# Fitting a nanobody to an EsaB/YukD family protein

The site on this target mixes charged side chains and backbone groups, which need polar partners, with hydrophobic surfaces, which need a close fit. A binder must satisfy both at once. The target is an EsaB/YukD family protein from unclassified Bacillota, possibly a single domain of it, and the binder is a 121-residue nanobody. All structures and binding changes here come from a model's predictions, not from the lab.

Target sequence: MNSEKILIEINVAGVNRSFDCIVPRTLPARLLCRGFLELVEQSMGIPFGSYRQALLMSERTGRILSPEQTLDDADIDSGDTLYLV

Starting nanobody: QVQLQESGGGLVQAGGSLRLSCAASGTIDSRNAMGWYRQAPGKEREFVAAITSSGTTAYADSVKGRFTISRDNAKNTVYLQMNSLKPEDTAVYYCAVLIPLNNGFLYERYWGQGTQVTVSS

The predicted pose of the binder on its target:
């Protein structure tokens, strides 16, 4: 089991704003997305439900991450950017 | 306000080593992370390495095994030891400080002015 952490950037396309995350490479995409949506709701006043079906897309590959995929499963590494779509 | 002061750049032969330093000052959350990015001519700025205040590190694949990031929390200073340098490592190296947001999970990034590293053969 690999618990190494990676640093990734998340861009919230709707508001053109980016944040960095330092997270385990074993983190499932749905948990990363949920943690990020909580921040967006707090910071921007957008109700959490507006993003209930939000997904993460890799900038490098153009692929949408399945909610159950870990970052490692999706071949995400430090320095990559994900779009919240 | 955060102010970053970088040093240690220069010219070095391939296979050589350099050590970069960057001191952060100003209003800084103690739970910050610090790191290094680089930008070669005609390319986008790319991540190199980062380290949290607790010592957790992250590296780009291209530098793993050759570069080592470390920090001195008391001085809010980050170091990048660059060994086995290659011409491909030539770039302006930028220090960054990552300031945590409320949830401690996400960070906002602030940039230094950069220091030139040139690796010749």

Residues are numbered sequentially along each chain, without an antibody numbering scheme. Every substitution is in the nanobody, and each mutant is built on and compared with the baseline, the best design so far.

## CDR3 against the strands and helix

Problem: How does Y107L, in CDR3, affect predicted binding?

Solution: It is greatly reduced. Y107 lies against the target's D20 and I22 and forms a backbone-to-backbone hydrogen bond with D20. With leucine, the model cannot place the binder reliably. Leucine keeps the backbone groups, so the loss probably traces to the missing flat ring and its hydroxyl.

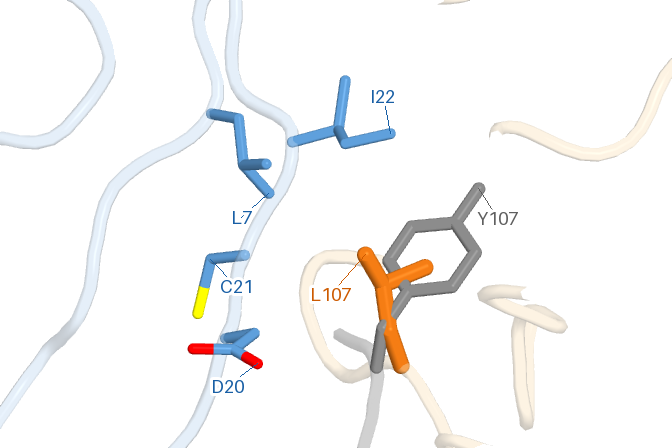
Y107L near target L7, D20, C21 and I22, with the old side chain gray, the new one orange and target residues blue. Throughout, dashed lines are the polar contacts of just the one model drawn; the discussion ignores those that don't recur across predictions.

Problem: What does R109N, two residues along, do?

Solution: The mutant is far less likely to bind, by the model. R109 forms salt bridges with the target's E9 and D20, and without it no dependable complex emerges. Asparagine is shorter and neutral, so it presumably cannot serve both carboxylates.

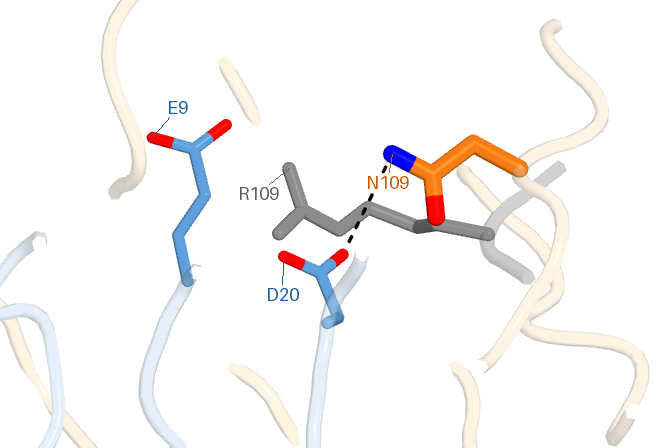
R109N with target E9 and D20.

Problem: How does L101I, a swap of isomers in CDR3, compare?

Solution: Predicted binding is essentially unchanged, and the baseline stays. L101 touches the target's F19 and L39, while isoleucine keeps only F19. The binder's L98 also gains contact with target L7, which may offset that loss.

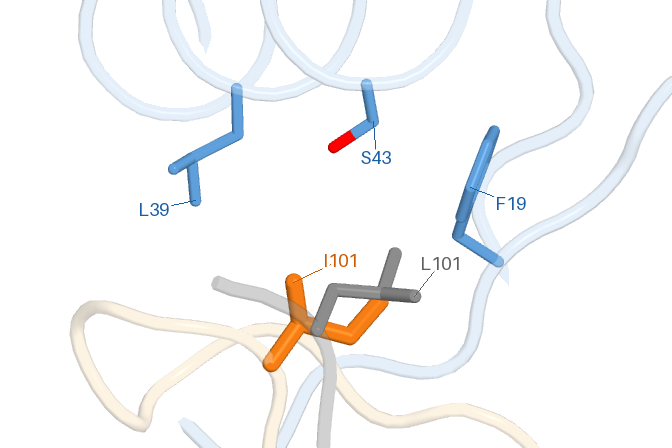
L101I with target F19, L39 and S43.

Problem: What happens with a small polar side chain, Y107N?

Solution: This is a much poorer predicted binder. Its placement is uncertain, so no new contacts can be read. An amide can form hydrogen bonds, but likely cannot cover target D20 and I22 as the ring does.

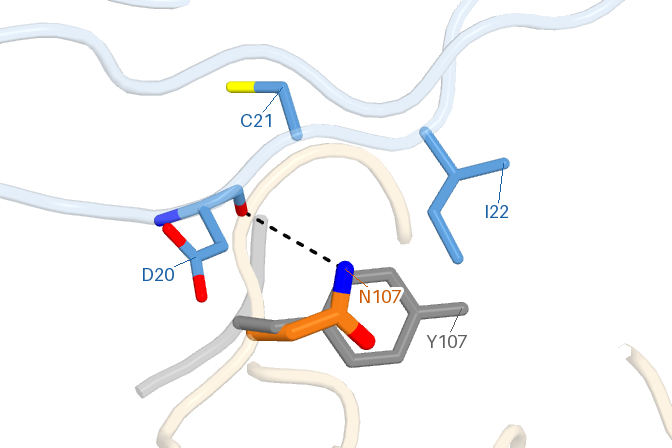
Y107N with target D20, C21 and I22.

Problem: And with a larger aromatic, Y107W?

Solution: It is inferior by the score, though less so than leucine or asparagine. Again the model settles on no reliable arrangement. Tryptophan may retain some benefit of a ring while fitting poorly over target D20 and I22.

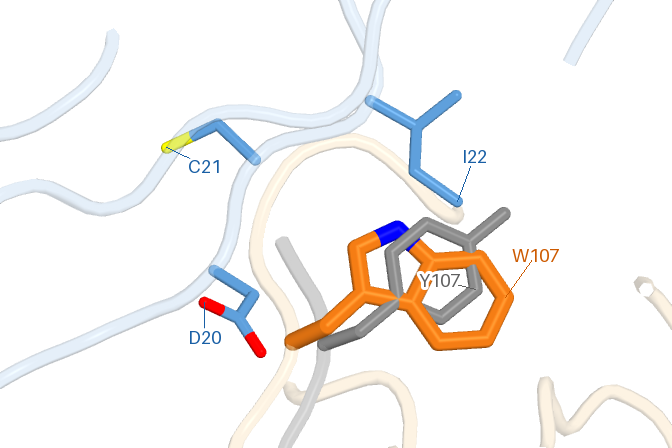
Y107W with target D20, C21 and I22.

Problem: How does the branched side chain of Y107I fare?

Solution: Predicted binding is sharply reduced, with no trustworthy complex. Isoleucine generally suits strands, but neither that nor its hydrophobicity appears to replace tyrosine's fit against target D20 and I22.

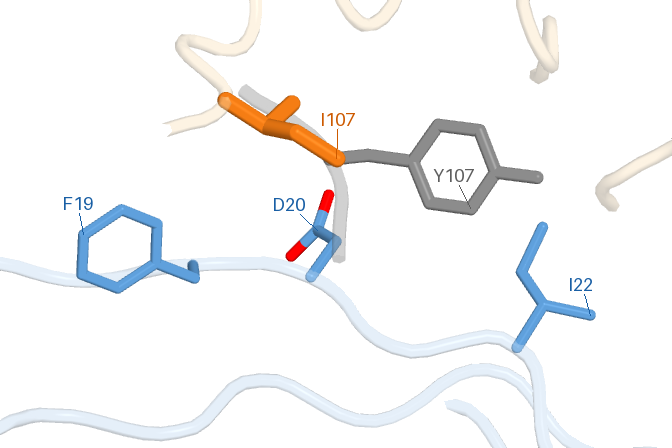
Y107I laid onto the earlier design's pose, with target F19, D20 and I22.

Problem: What follows from L101I+L106W+R109M, all in CDR3?

Solution: The model finds this mutant far less likely to bind, and cannot position it with confidence. Methionine removes the charge that pairs with target E9 and D20. Tryptophan may crowd the spot where L106 meets target C21, F36 and L39. L101I is neutral alone, so the other two are the likelier causes, but their effects cannot be separated.

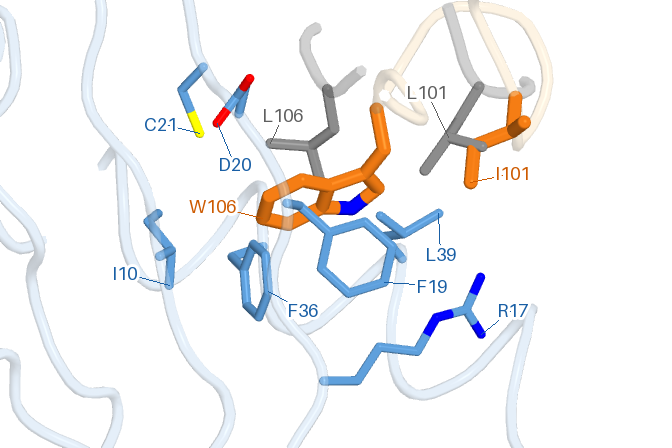
L106W and L101I laid onto the earlier design's pose, with target F19, C21, F36 and L39 among the residues drawn.

Problem: What is the effect of the shorter side chain in L106V?

Solution: Predicted binding is greatly improved, and this becomes the baseline. Valine keeps the target's helix residues F36 and L39, and its contact shifts from C21 toward F19. The binder's L101 now reaches target S43, F105 reaches C21, and framework Y37 hydrogen-bonds to D20. The smaller residue seems to let the whole loop sit closer.

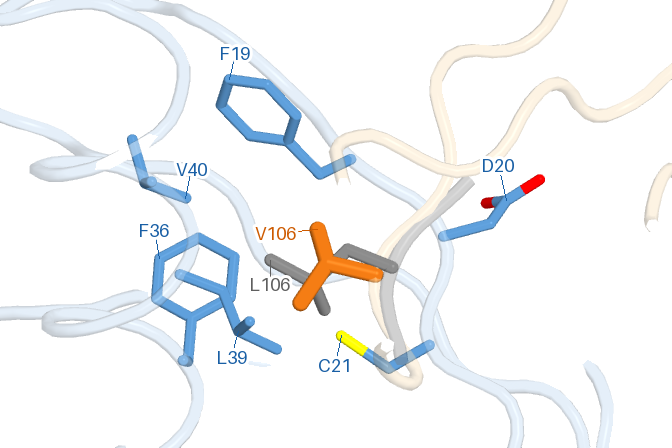
L106V with target F19, D20, C21, F36, L39 and V40.

Problem: On this baseline, what does L101N do?

Solution: It gives a much poorer predicted binder. L101 now rests on target F19, V40 and S43, with a backbone hydrogen bond to S43, whereas asparagine only grazes M44. The binder's L98 and N103 gain contacts, but Y37 loses its bond to target D20, and F105 loses C21 and a backbone bond to I22. Since isoleucine is tolerated earlier, this position appears to need a hydrophobic side chain.

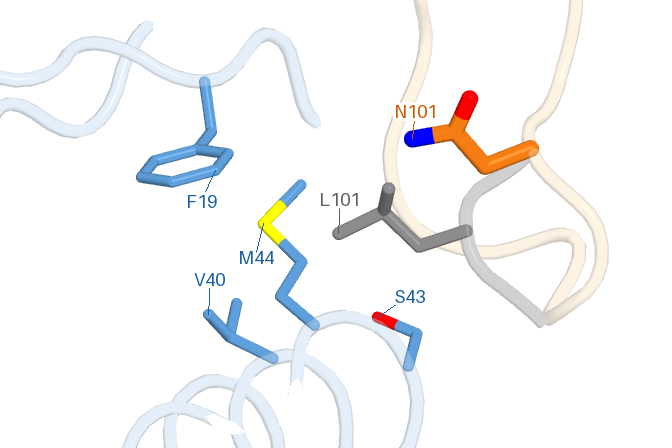
L101N with target F19, V40, S43 and M44.

Problem: What comes of removing just a hydroxyl, with Y107F?

Solution: Predicted binding is reduced. Phenylalanine keeps the backbone bond to target D20 and the packing on D20 and I22, so its own contacts do not explain the drop. Elsewhere, the binder's T52 loses target I22, F105 loses L39, and L98 moves from D20 to L7. The hydroxyl may help hold the interface in position.

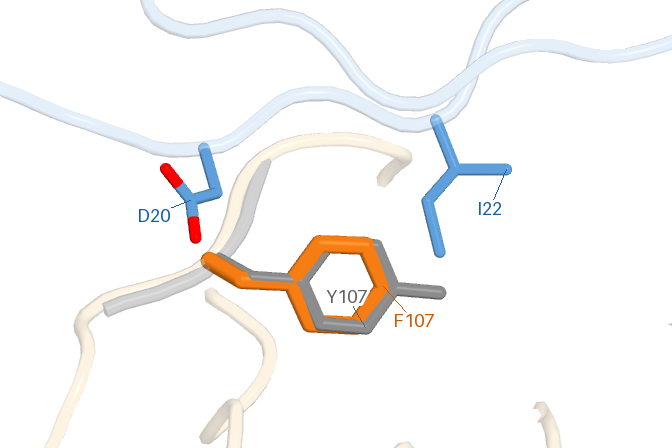
Y107F with target D20 and I22.

## CDR2 and the middle of CDR3

Problem: How does A58F, in CDR2, change the prediction?

Solution: The mutant is superior by the score and is carried forward. Alanine only brushes the target's K5, I6, L7 and S78, while phenylalanine lies against the strand residues K5, I6, L7 and I22. The ring probably fills space that a methyl leaves empty. The binder's T52 gives up target I22, and E108 gains M44.

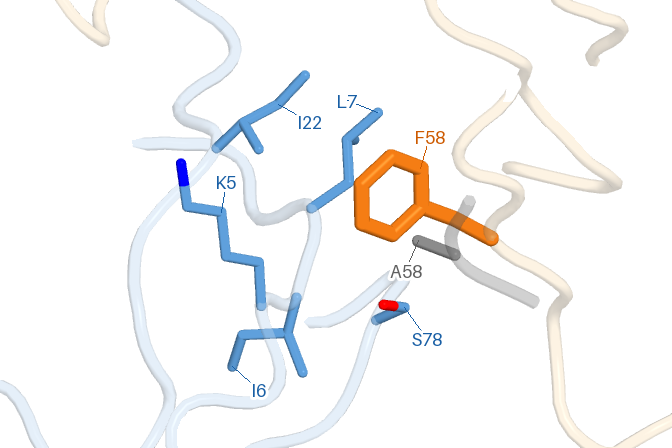
A58F with target K5, I6, L7, I22 and S78.

Problem: What results from T56I+N102G+N103P, spanning CDR2 and CDR3?

Solution: This is a better predicted binder and the new baseline. The contacts do not explain why. Position 56 has no consistent partner before or after, G102 loses asparagine's hydrogen bond to target S43, and P103 only skims L39. The binder's L98 gains target L7, but Y37, V106 and E108 each lose a contact. Glycine and proline may favor a useful turn, though no single substitution can be credited.

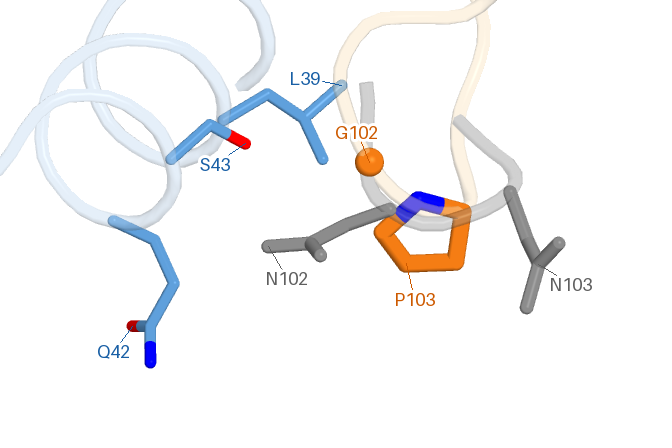
N102G and N103P with target L39, Q42 and S43.

## The strand-facing residues and their neighbors

Problem: How does the CDR3 combination L98I+G104L+R109L fare?

Solution: Predicted binding is heavily reduced, and the model finds no convincing complex. In the baseline, L98 touches target L7 and D20, G104 just reaches L39, and R109 pairs with E9 and D20. Losing those salt bridges is a plausible cause, but branching at 98 or bulk in place of a flexible glycine could contribute.

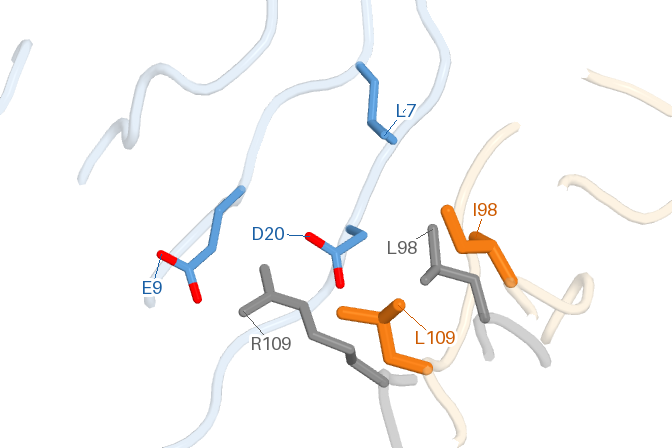
L98I and R109L with target L7, E9 and D20.

Problem: What about Y59L, in CDR2?

Solution: It is about as likely to bind, by the model, and is not kept. Y59 has only a glancing contact with target S78, and leucine has no lasting one. Unlike Y107, this tyrosine seems peripheral.

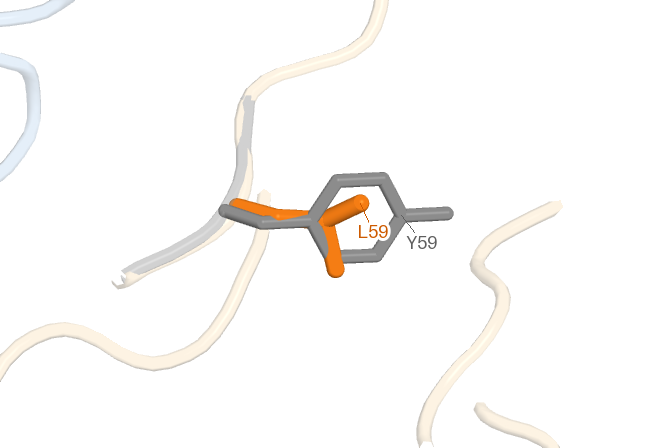
Y59L, with no target residue close enough to be drawn.

Problem: What does F58Q+L98V+Y107A do across CDR2 and CDR3?

Solution: It is far inferior by the score, with no reliable placement. It removes both rings that lie on target I22 and shortens the side chain touching L7 and D20. The other substitutions at 107 make Y107A a suspect, but this mutant does not isolate it.

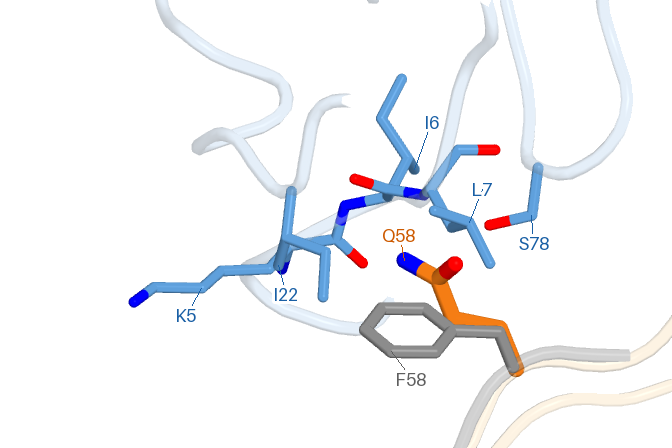
F58Q laid onto the earlier design's pose, with target K5, I6, L7, I22 and S78.

Problem: How does F58I+F105A+R109H, in the same two loops, compare?

Solution: It is a far poorer predicted binder. I58 keeps target I6, L7 and I22 but loses K5. A105 keeps the backbone bond to I22 but gives up the ring's packing on C21, V23, L32, G35, F36 and L39. H109 touches and hydrogen-bonds to D20 in place of the two salt bridges. Emptying the pocket around 105 looks costly, although its share is unknown.

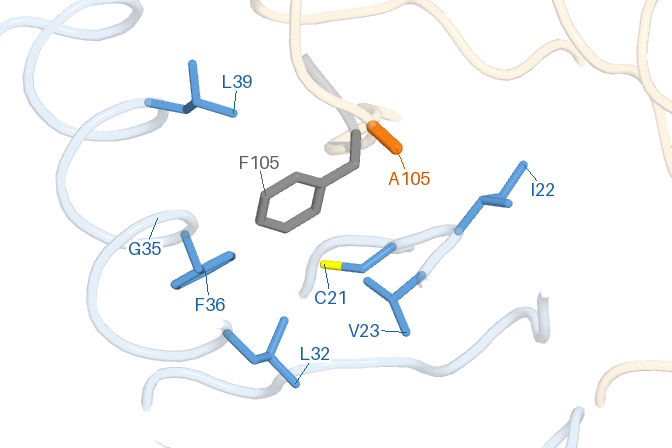
F105A with target C21, I22, V23, L32, G35, F36 and L39.

Problem: What does R109N do on the present baseline?

Solution: Predicted binding is reduced, though less severely than in the starting design. This time a complex forms in the model, with asparagine hydrogen-bonding to target D20 and both salt bridges gone. The binder's Y37 and V106 regain contacts, while L98 loses target L7 and F105 loses L39. The accumulated substitutions may cushion the loss of charge.

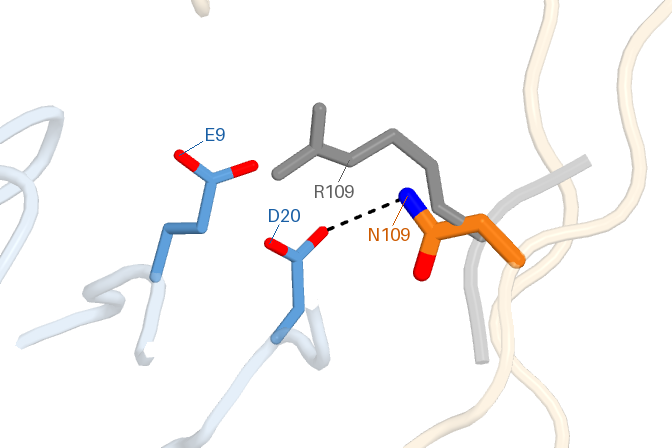
R109N with target E9 and D20.

## The whole interface

The best design carries T56I+A58F+N102G+N103P+L106V. It is a far better predicted binder than the start, and its interface is modelled with confidence.

Final nanobody: QVQLQESGGGLVQAGGSLRLSCAASGTIDSRNAMGWYRQAPGKEREFVAAITSSGITFYADSVKGRFTISRDNAKNTVYLQMNSLKPEDTAVYYCAVLIPLGPGFVYERYWGQGTQVTVSS

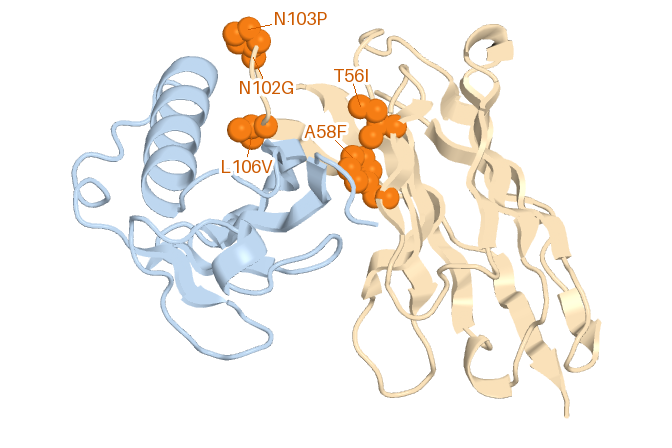
The final complex, with the target pale blue, the binder pale orange and side chains that differ from the start as orange spheres.

The predictions favor a CDR3 that pairs its backbone with the target's strand, through F105 to I22 and Y107 to D20. Tyrosine outperforms every replacement tried at 107. Arginine at 109 suits the target's acidic E9 and D20, while the binder's E108, never varied, pairs with target R17.

Between the target's strand and helix, the model favors hydrophobic side chains of the right size. These are leucine or, at least in the starting design, isoleucine at 101, a compact valine at 106, and probably a large ring at 105. Phenylalanine at 58 covers target K5, I6, L7 and I22, with the binder's F47 and L98 also meeting L7. I56, G102 and P103 are favored only as a group, and position 59 tolerates leucine.

The predictions argue against replacing Y107, removing the charge at 109, or putting a polar residue like asparagine at 101. Bulk at 106 and alanine at 105 also look unfavorable, though both are seen only in combinations.